The binder, a nanobody, covers the N-terminal tail of its target, an adjacent helical surface and the loops beside it. The target is an Nlp family transcriptional regulator from Magnetovibrionaceae.

Target sequence: MAKQKDTHWWDVKAALGKKGISLSEVALRHGVSTAAIAKIKRVPNARLQSAIAEVLGAAPQDIWPSRYYVSSGRPVRPSTWLRKNNRTMRRAHVKKSEAA

Starting binder: EVQLVESGGGLVQTGGSLRLSCTASGSTSLNYNSGWYRQVPGTQYELVAGIGFFGNTEYEDSVKGRFTISRDNAKNTLYLQMNSLKPEDTGMYYCAGRFSRRRLLSWGQGTQVTVSS

A model of the two together, with the target as the first chain:
Amino acid sequence: MAKQKDTHWWDVKAALGKKGISLSEVALRHGVSTAAIAKIKRVPNARLQSAIAEVLGAAPQDIWPSRYYVSSGRPVRPSTWLRKNNRTMRRAHVKKSEAA
Amino acid sequence: EVQLVESGGGLVQTGGSLRLSCTASGSTSLNYNSGWYRQVPGTQYELVAGIGFFGNTEYEDSVKGRFTISRDNAKNTLYLQMNSLKPEDTGMYYCAGRFSRRRLLSWGQGTQVTVSS
Repeated sequence: MAKQKDTHWWDVKAALGKKGISLSEVALRHGVSTAAIAKIKRVPNARLQSAIAEVLGAAPQDIWPSRYYVSSGRPVRPSTWLRKNNRTMRRAHVKKSEAA
Repeated sequence: EVQLVESGGGLVQTGGSLRLSCTASGSTSLNYNSGWYRQVPGTQYELVAGIGFFGNTEYEDSVKGRFTISRDNAKNTLYLQMNSLKPEDTGMYYCAGRFSRRRLLSWGQGTQVTVSS
């Protein structure tokens, strides 16, 4: 069954902005770099996706439907998701030898 | 248990209009992702129109410009305005979506839309 589209990253950022909260602030609260949370644009991360969704008052499944199984609501593994979307984790932005 | 009741289907001539409604029973809100699906007999359900948590809408290419999805959270109701109907739009239309953090996709009984030439 076809799922609805994921929320565009700019719309996610705009929604956070309307709440007065930046991606940098979410990153700080969760002990990760701003670069790490920005990678969610291209690479699934269920923990950080849940963190953003909580700020927005949403379920992460409603923001990124493609990143969760419909029946269980469980996250799709990043490697599986990237393969389905013609991507790999090492090609998302930086090669492993250049890890951020 | 959440129940969905679709209504507004019927027989209409080519070029006509129909407005579908879907009401969720109980205290469940339609604030989450929801949409209208249709089924060609013996095949998968296809998403005709969707409306997301943020109010963003999306449409199947064949219905863009003709169909409009909307939601009234106070009435716990989802709508599909169907204009310029074509015989190809004939089918059973279902309201579906997530109605809570734990309530996954759920379906109503459907409403039949039949477009005569």

Every structure and effect described here is computed by a predictive model, not measured. Residues are numbered sequentially along each chain, not by an antibody scheme. Each step mutates the reference, meaning the best design so far, and is compared with it. Mutations carry forward only when a new reference is named.

Step 1. In CDR1, the backbone of S34 hydrogen bonds to target Q4. What does S34M do?

Result: Predicted affinity is far lower, and no reliable binding pose emerges. Methionine may be too long to fit without shifting that backbone.

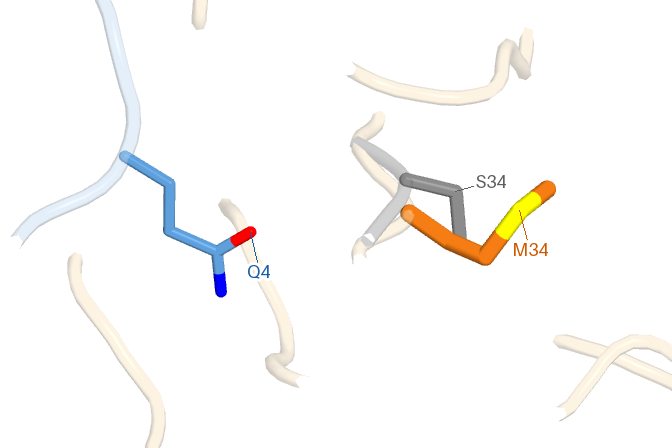
S34M beside target Q4, with the old side chain gray, the new one orange and the target blue. In every panel, a dashed line is a polar contact in that particular model; the text counts only contacts that most of the models share.

Step 2. R98 in CDR3 rests against target Q61 and forms a salt bridge with target D62. How does R98E fare?

Result: It is predicted to weaken binding greatly, leaving the binder's placement uncertain. Reversing the charge probably turns attraction to D62 into repulsion.

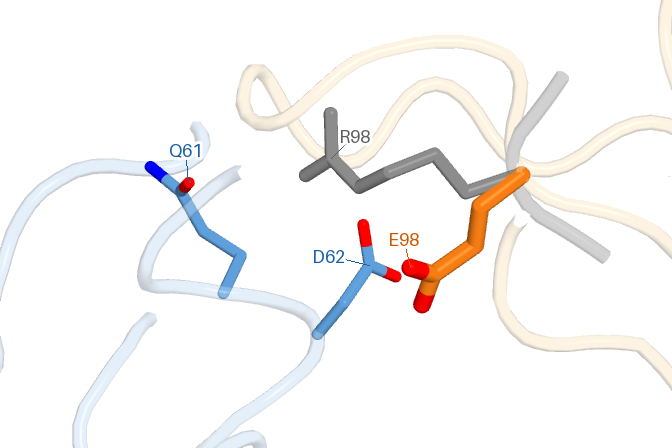
R98E, overlaid on the reference pose, with target Q61 and D62.

Step 3. N33 in CDR1 touches and hydrogen bonds to target D62, while the backbone of I51 in CDR2 bonds to target Q4. What follows from N33K+I51H?

Result: Predicted affinity is lower, with no dependable pose. Either mutation could disturb these hydrogen bonds, and their effects cannot be separated.

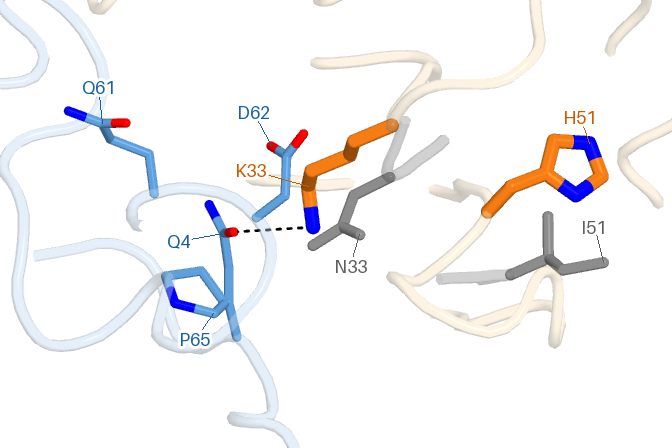
N33K+I51H with target Q4, Q61, D62 and P65.

Step 4. G35 in CDR1 grazes target Q4, and L104 in CDR3 lies against target S71 and S72. What does G35I+L104R do?

Result: Predicted affinity is about the same. I35 packs against target Q4, while R104 only brushes the serines. Binder N33 gains a hydrogen bond to Q4, binder R103 reaches target S72 and R74, and binder F54 loses target I63. Gains and losses may cancel.

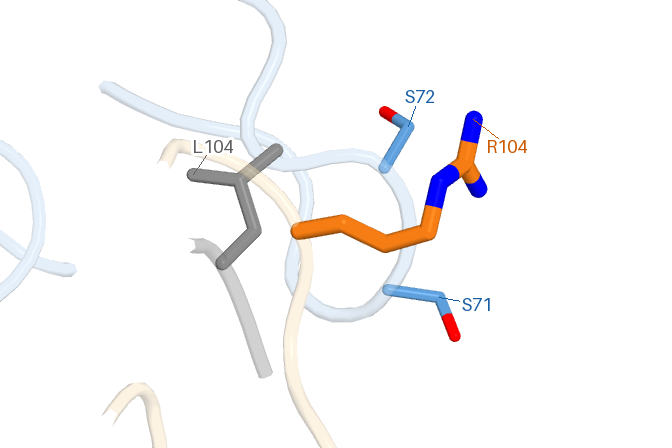
L104R with target S71 and S72, the reference overlaid on the new pose.

Step 5. Binder I51 holds target Q4 through its backbone, and binder R98 pairs with target D62. How does I51K+R98Y compare?

Result: The pair is predicted to weaken binding sharply, and the complex cannot be modelled with confidence. Losing the salt bridge is a plausible cause, though I51K may contribute.

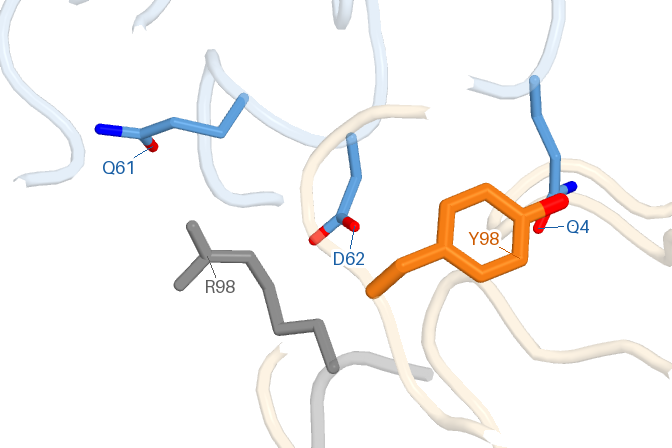
R98Y, overlaid on the reference pose, with target Q4, Q61 and D62.

Step 6. G52 in CDR2 lightly contacts target Q4, and binder L104 meets target S71 and S72. What about G52D+L104I?

Result: Predicted affinity is much lower, without a trustworthy pose. An acid at the interface seems more disruptive than a swap between similar hydrophobic residues, but neither mutation is tested alone.

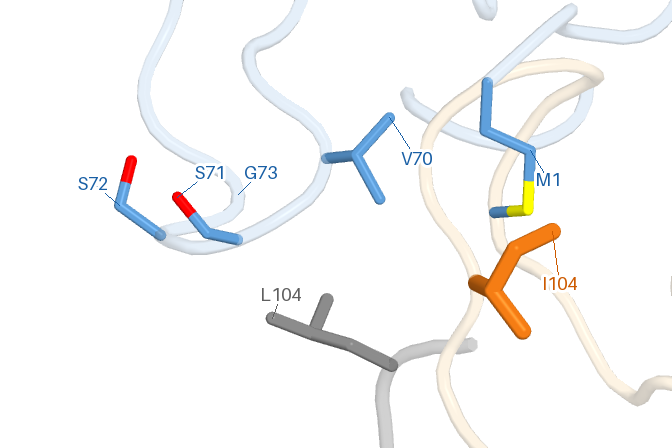
L104I, overlaid on the reference pose, with target M1 and V70 to G73.

Step 7. Binder R98 contacts target Q61 and D62. What does R98Y do by itself?

Result: Predicted affinity is far lower, and the pose is unresolved. This mutation is therefore enough for a loss like that in step 5, probably because tyrosine cannot form the salt bridge.

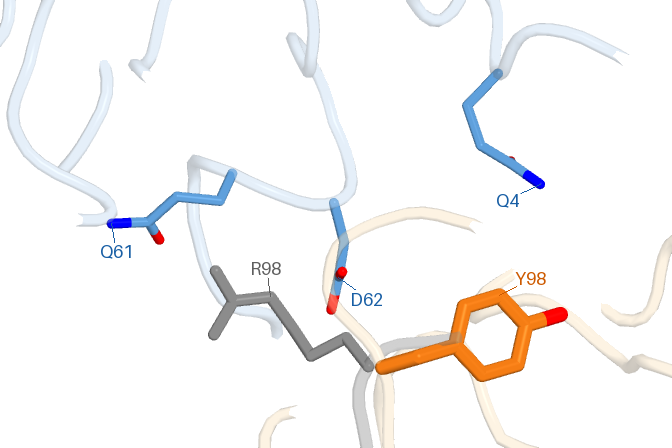
R98Y with target Q4, Q61 and D62.

Step 8. Binder N33 hydrogen bonds to target D62, and F53 in CDR2 covers target G57 and A58. How does N33S+F53I fare?

Result: Predicted binding is essentially unchanged. S33 still hydrogen bonds to D62, which I53 now touches too. Binder N31 and R101 pick up contacts around target G57, while binder Y32, Y37 and F54 lose packing with target D62, M1 and I63, respectively. A small polar residue seems able to stand in for N33, at least in this pairing.

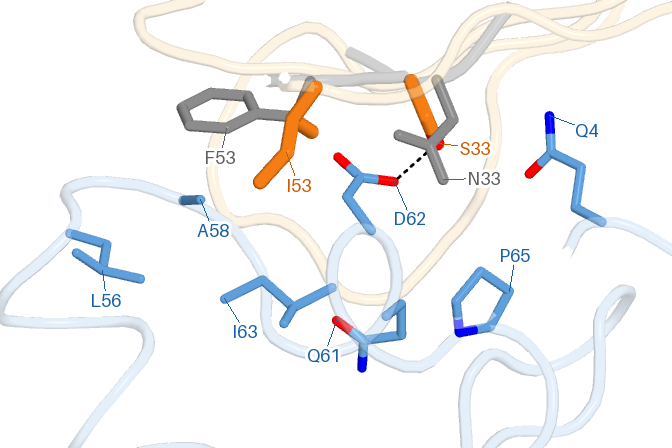
N33S+F53I with target residues including A58, Q61, D62 and I63.

Step 9. R101 in CDR3 hydrogen bonds to the backbone of target A58. What is the effect of R101W?

Result: It is predicted to weaken binding, and no clear pose is found. The rigid ring probably cannot reach that backbone as the flexible arginine does.

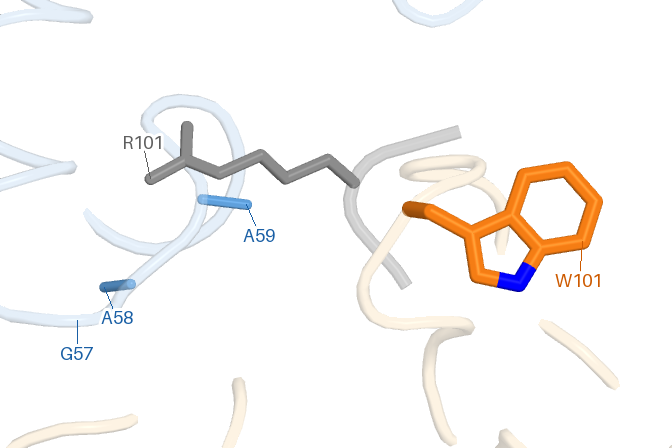
R101W with target G57, A58 and A59.

Step 10. Binder L104 sits against target S71 and S72. What happens with L104P?

Result: Predicted affinity hardly moves. P104 makes no lasting contact with the target. Binder R98 shifts its packing from target Q61 to A59, binder R101 settles against target A58, and binder Y32 leaves target D62. The leucine's contacts appear dispensable.

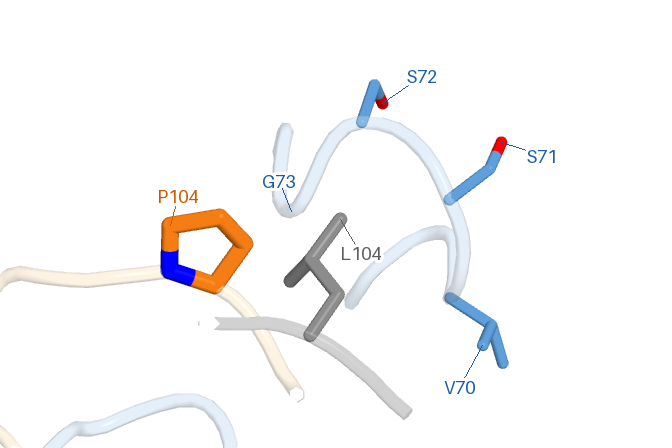
L104P with target V70 to G73.

Step 11. Binder R98 packs beside target Q61 and pairs with the charge of target D62. How does R98I compare?

Result: Predicted affinity is far lower, with no convincing placement of the binder. A short hydrophobic side chain presumably leaves the aspartate without its partner.

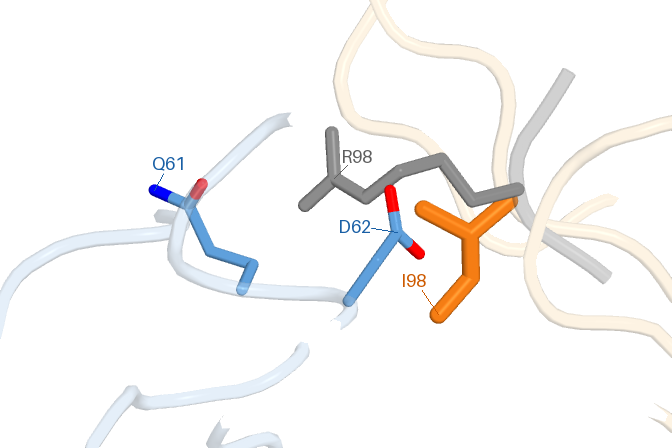
R98I, overlaid on the reference pose, with target Q61 and D62.

Step 12. Binder F53 lies over target G57 and A58, and binder R98 bridges to target D62. What does F53H+R98K do?

Result: Together they are predicted to weaken binding greatly, and the pose is uncertain. Lysine keeps the charge, so arginine's reach and forked hydrogen-bonding tip may matter, but F53H could also be responsible.

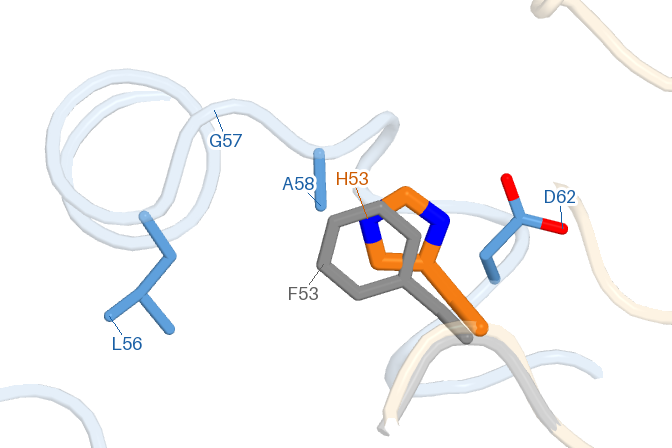
F53H, overlaid on the reference pose, with target L56, G57, A58 and D62.

Step 13. Y32 in CDR1 leans on target D62. What follows from Y32G?

Result: It is predicted to strengthen binding, and this design becomes the reference. G32 scarcely touches D62, and no new contact explains the gain. Removing the ring may ease crowding or let the loop adopt a better shape.

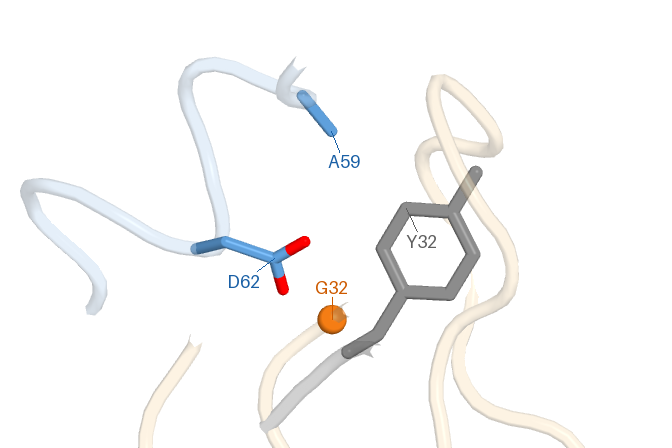
Y32G with target A59 and D62.

Step 14. E58 in CDR2 lies along target Q4 and K5 and hydrogen bonds to the K5 backbone. How does E58H fare?

Result: Predicted affinity is much lower. H58 touches and hydrogen bonds to Q4 but loses K5. The backbone bond, and perhaps a negative charge near this lysine-rich tail, seems worth more than the replacement.

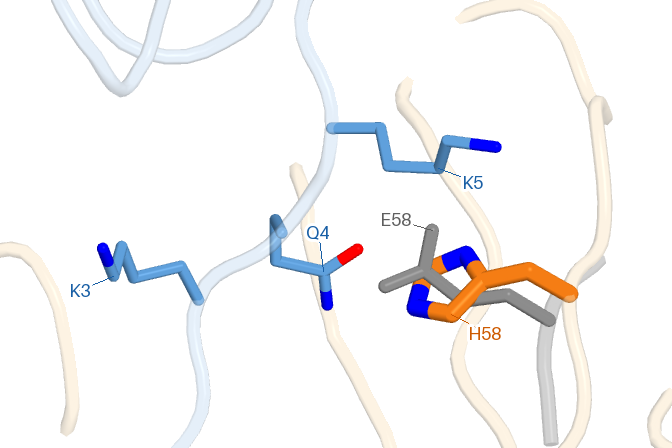
E58H with target K3, Q4 and K5.

Step 15. Binder G32 only skims target D62. What does G32N do?

Result: The mutation is predicted to weaken binding. N32 touches D62 just as faintly, so the contacts offer no explanation. The loop may prefer glycine's small size or backbone freedom.

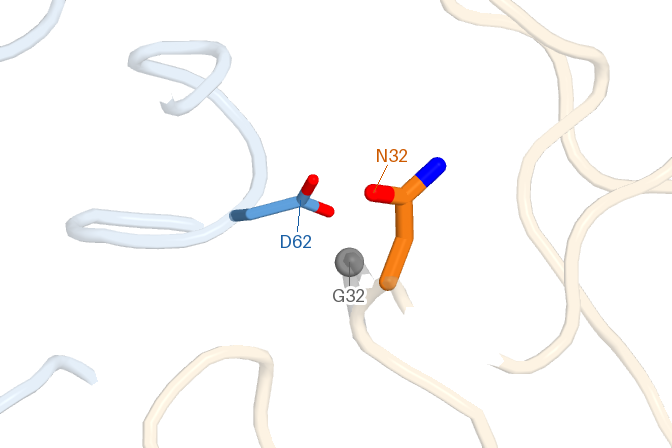
G32N with target D62.

Step 16. L30 in CDR1 has no persistent contact with the target. What is the effect of L30T?

Result: Predicted affinity is higher, and L30T joins Y32G in a new reference. T30 also stays off the target. Binder L47 gains target K3, while binder W107 loses target M1. The benefit is probably indirect, perhaps through the shape of CDR1.

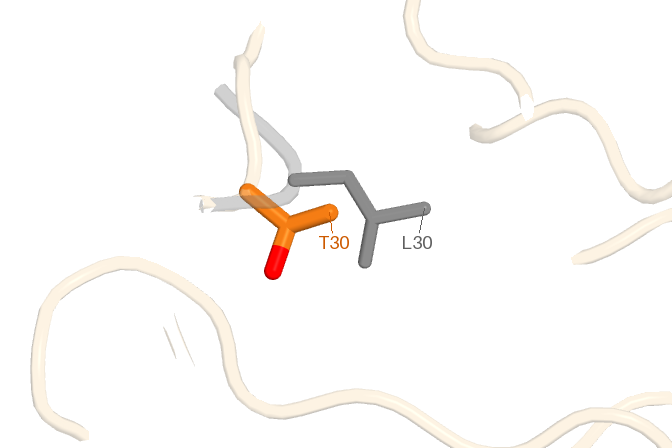
L30T, the earlier binder overlaid on the new pose, with no target residue near enough to draw.

Step 17. In the current reference, F54 in CDR2 rests on target T7 and A15. How does F54Y compare?

Result: Predicted affinity is far lower. Y54 keeps T7, loses A15, and touches and hydrogen bonds to target D11. Binder F53 moves from target G57 toward T7 and I63, binder L47 loses target K3, and binder I51 loses its backbone bond to target Q4. Making room for the hydroxyl may cost CDR2 part of its grip on the tail.

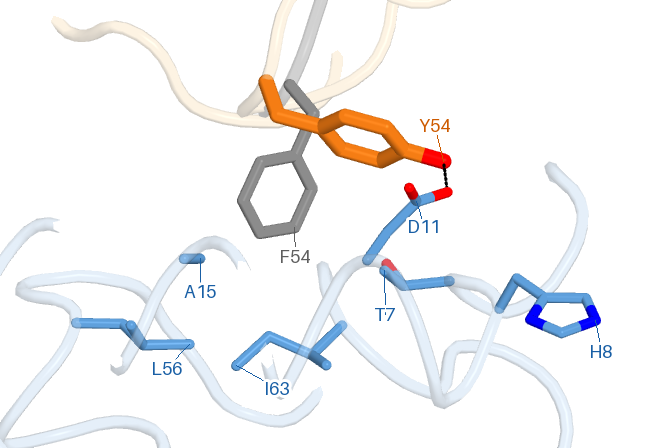
F54Y with target T7, H8, D11, A15, L56 and I63.

Step 18. Binder G52 grazes target Q4, and binder F54 contacts target T7 and A15. What does G52N+F54L do?

Result: The pair is predicted to strengthen binding greatly, giving a new reference. N52 lightly touches target Q4 and T7, and L54 packs against target D11. Binder F53 trades target G57 for T7, D62 and I63, and binder L47 loses target K3. Unlike in step 17, the bond from binder I51 to target Q4 survives. The smaller leucine may let F53 settle without displacing the tail, but neither mutation can be credited alone.

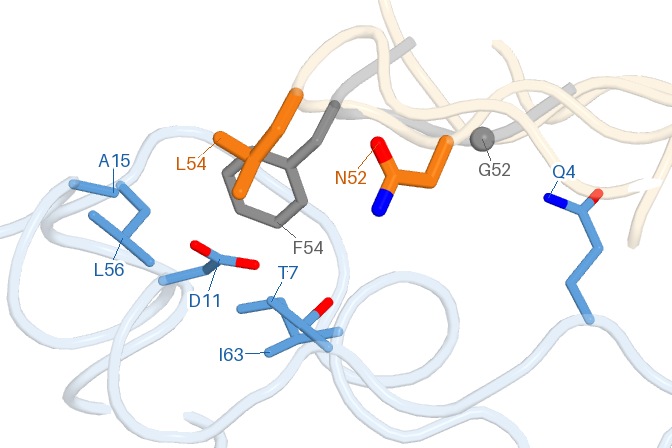
G52N+F54L with target Q4, T7, D11, A15, L56 and I63.

The best design overall is L30T+Y32G+G52N+F54L, with a confidently modelled interface and far higher predicted affinity than the starting binder.

Final binder: EVQLVESGGGLVQTGGSLRLSCTASGSTSTNGNSGWYRQVPGTQYELVAGINFLGNTEYEDSVKGRFTISRDNAKNTLYLQMNSLKPEDTGMYYCAGRFSRRRLLSWGQGTQVTVSS

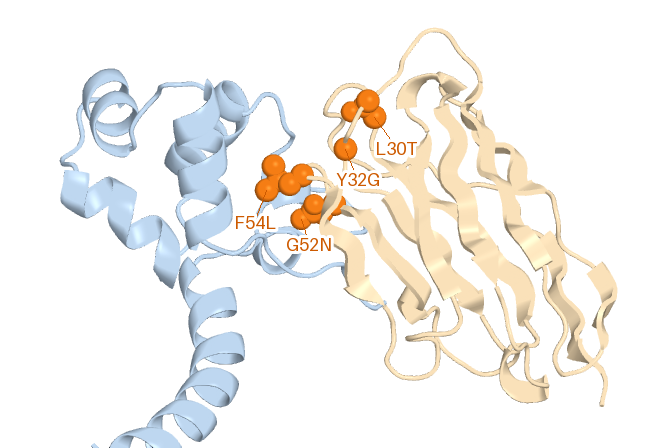
The final complex, with the target pale blue, the binder pale orange and side chains that differ from the start as orange spheres.

The predictions favor a binder that holds both target D62 and the N-terminal tail. Around D62, they favor arginine at binder position 98 for the salt bridge, a small hydrogen-bonding residue at 33 and a hydrophobic one at 53, with arginine at 101 reaching the backbone of target A58. Along the tail, they favor binder E58 against target K5 and an intact backbone bond from binder I51 to target Q4. In the final model, the binder's framework also contributes, with L47 on target Q4 and with Y45 and W107 on target M1.

Nearby in the binder, the predictions favor threonine at 30, glycine at 32, and asparagine at 52 together with leucine at 54, while position 104 appears more tolerant. They argue against replacing R98, and against methionine at 34, tyrosine at 54, histidine at 58 and tryptophan at 101. An acid at 52 is also suspect, though it is seen only alongside another mutation.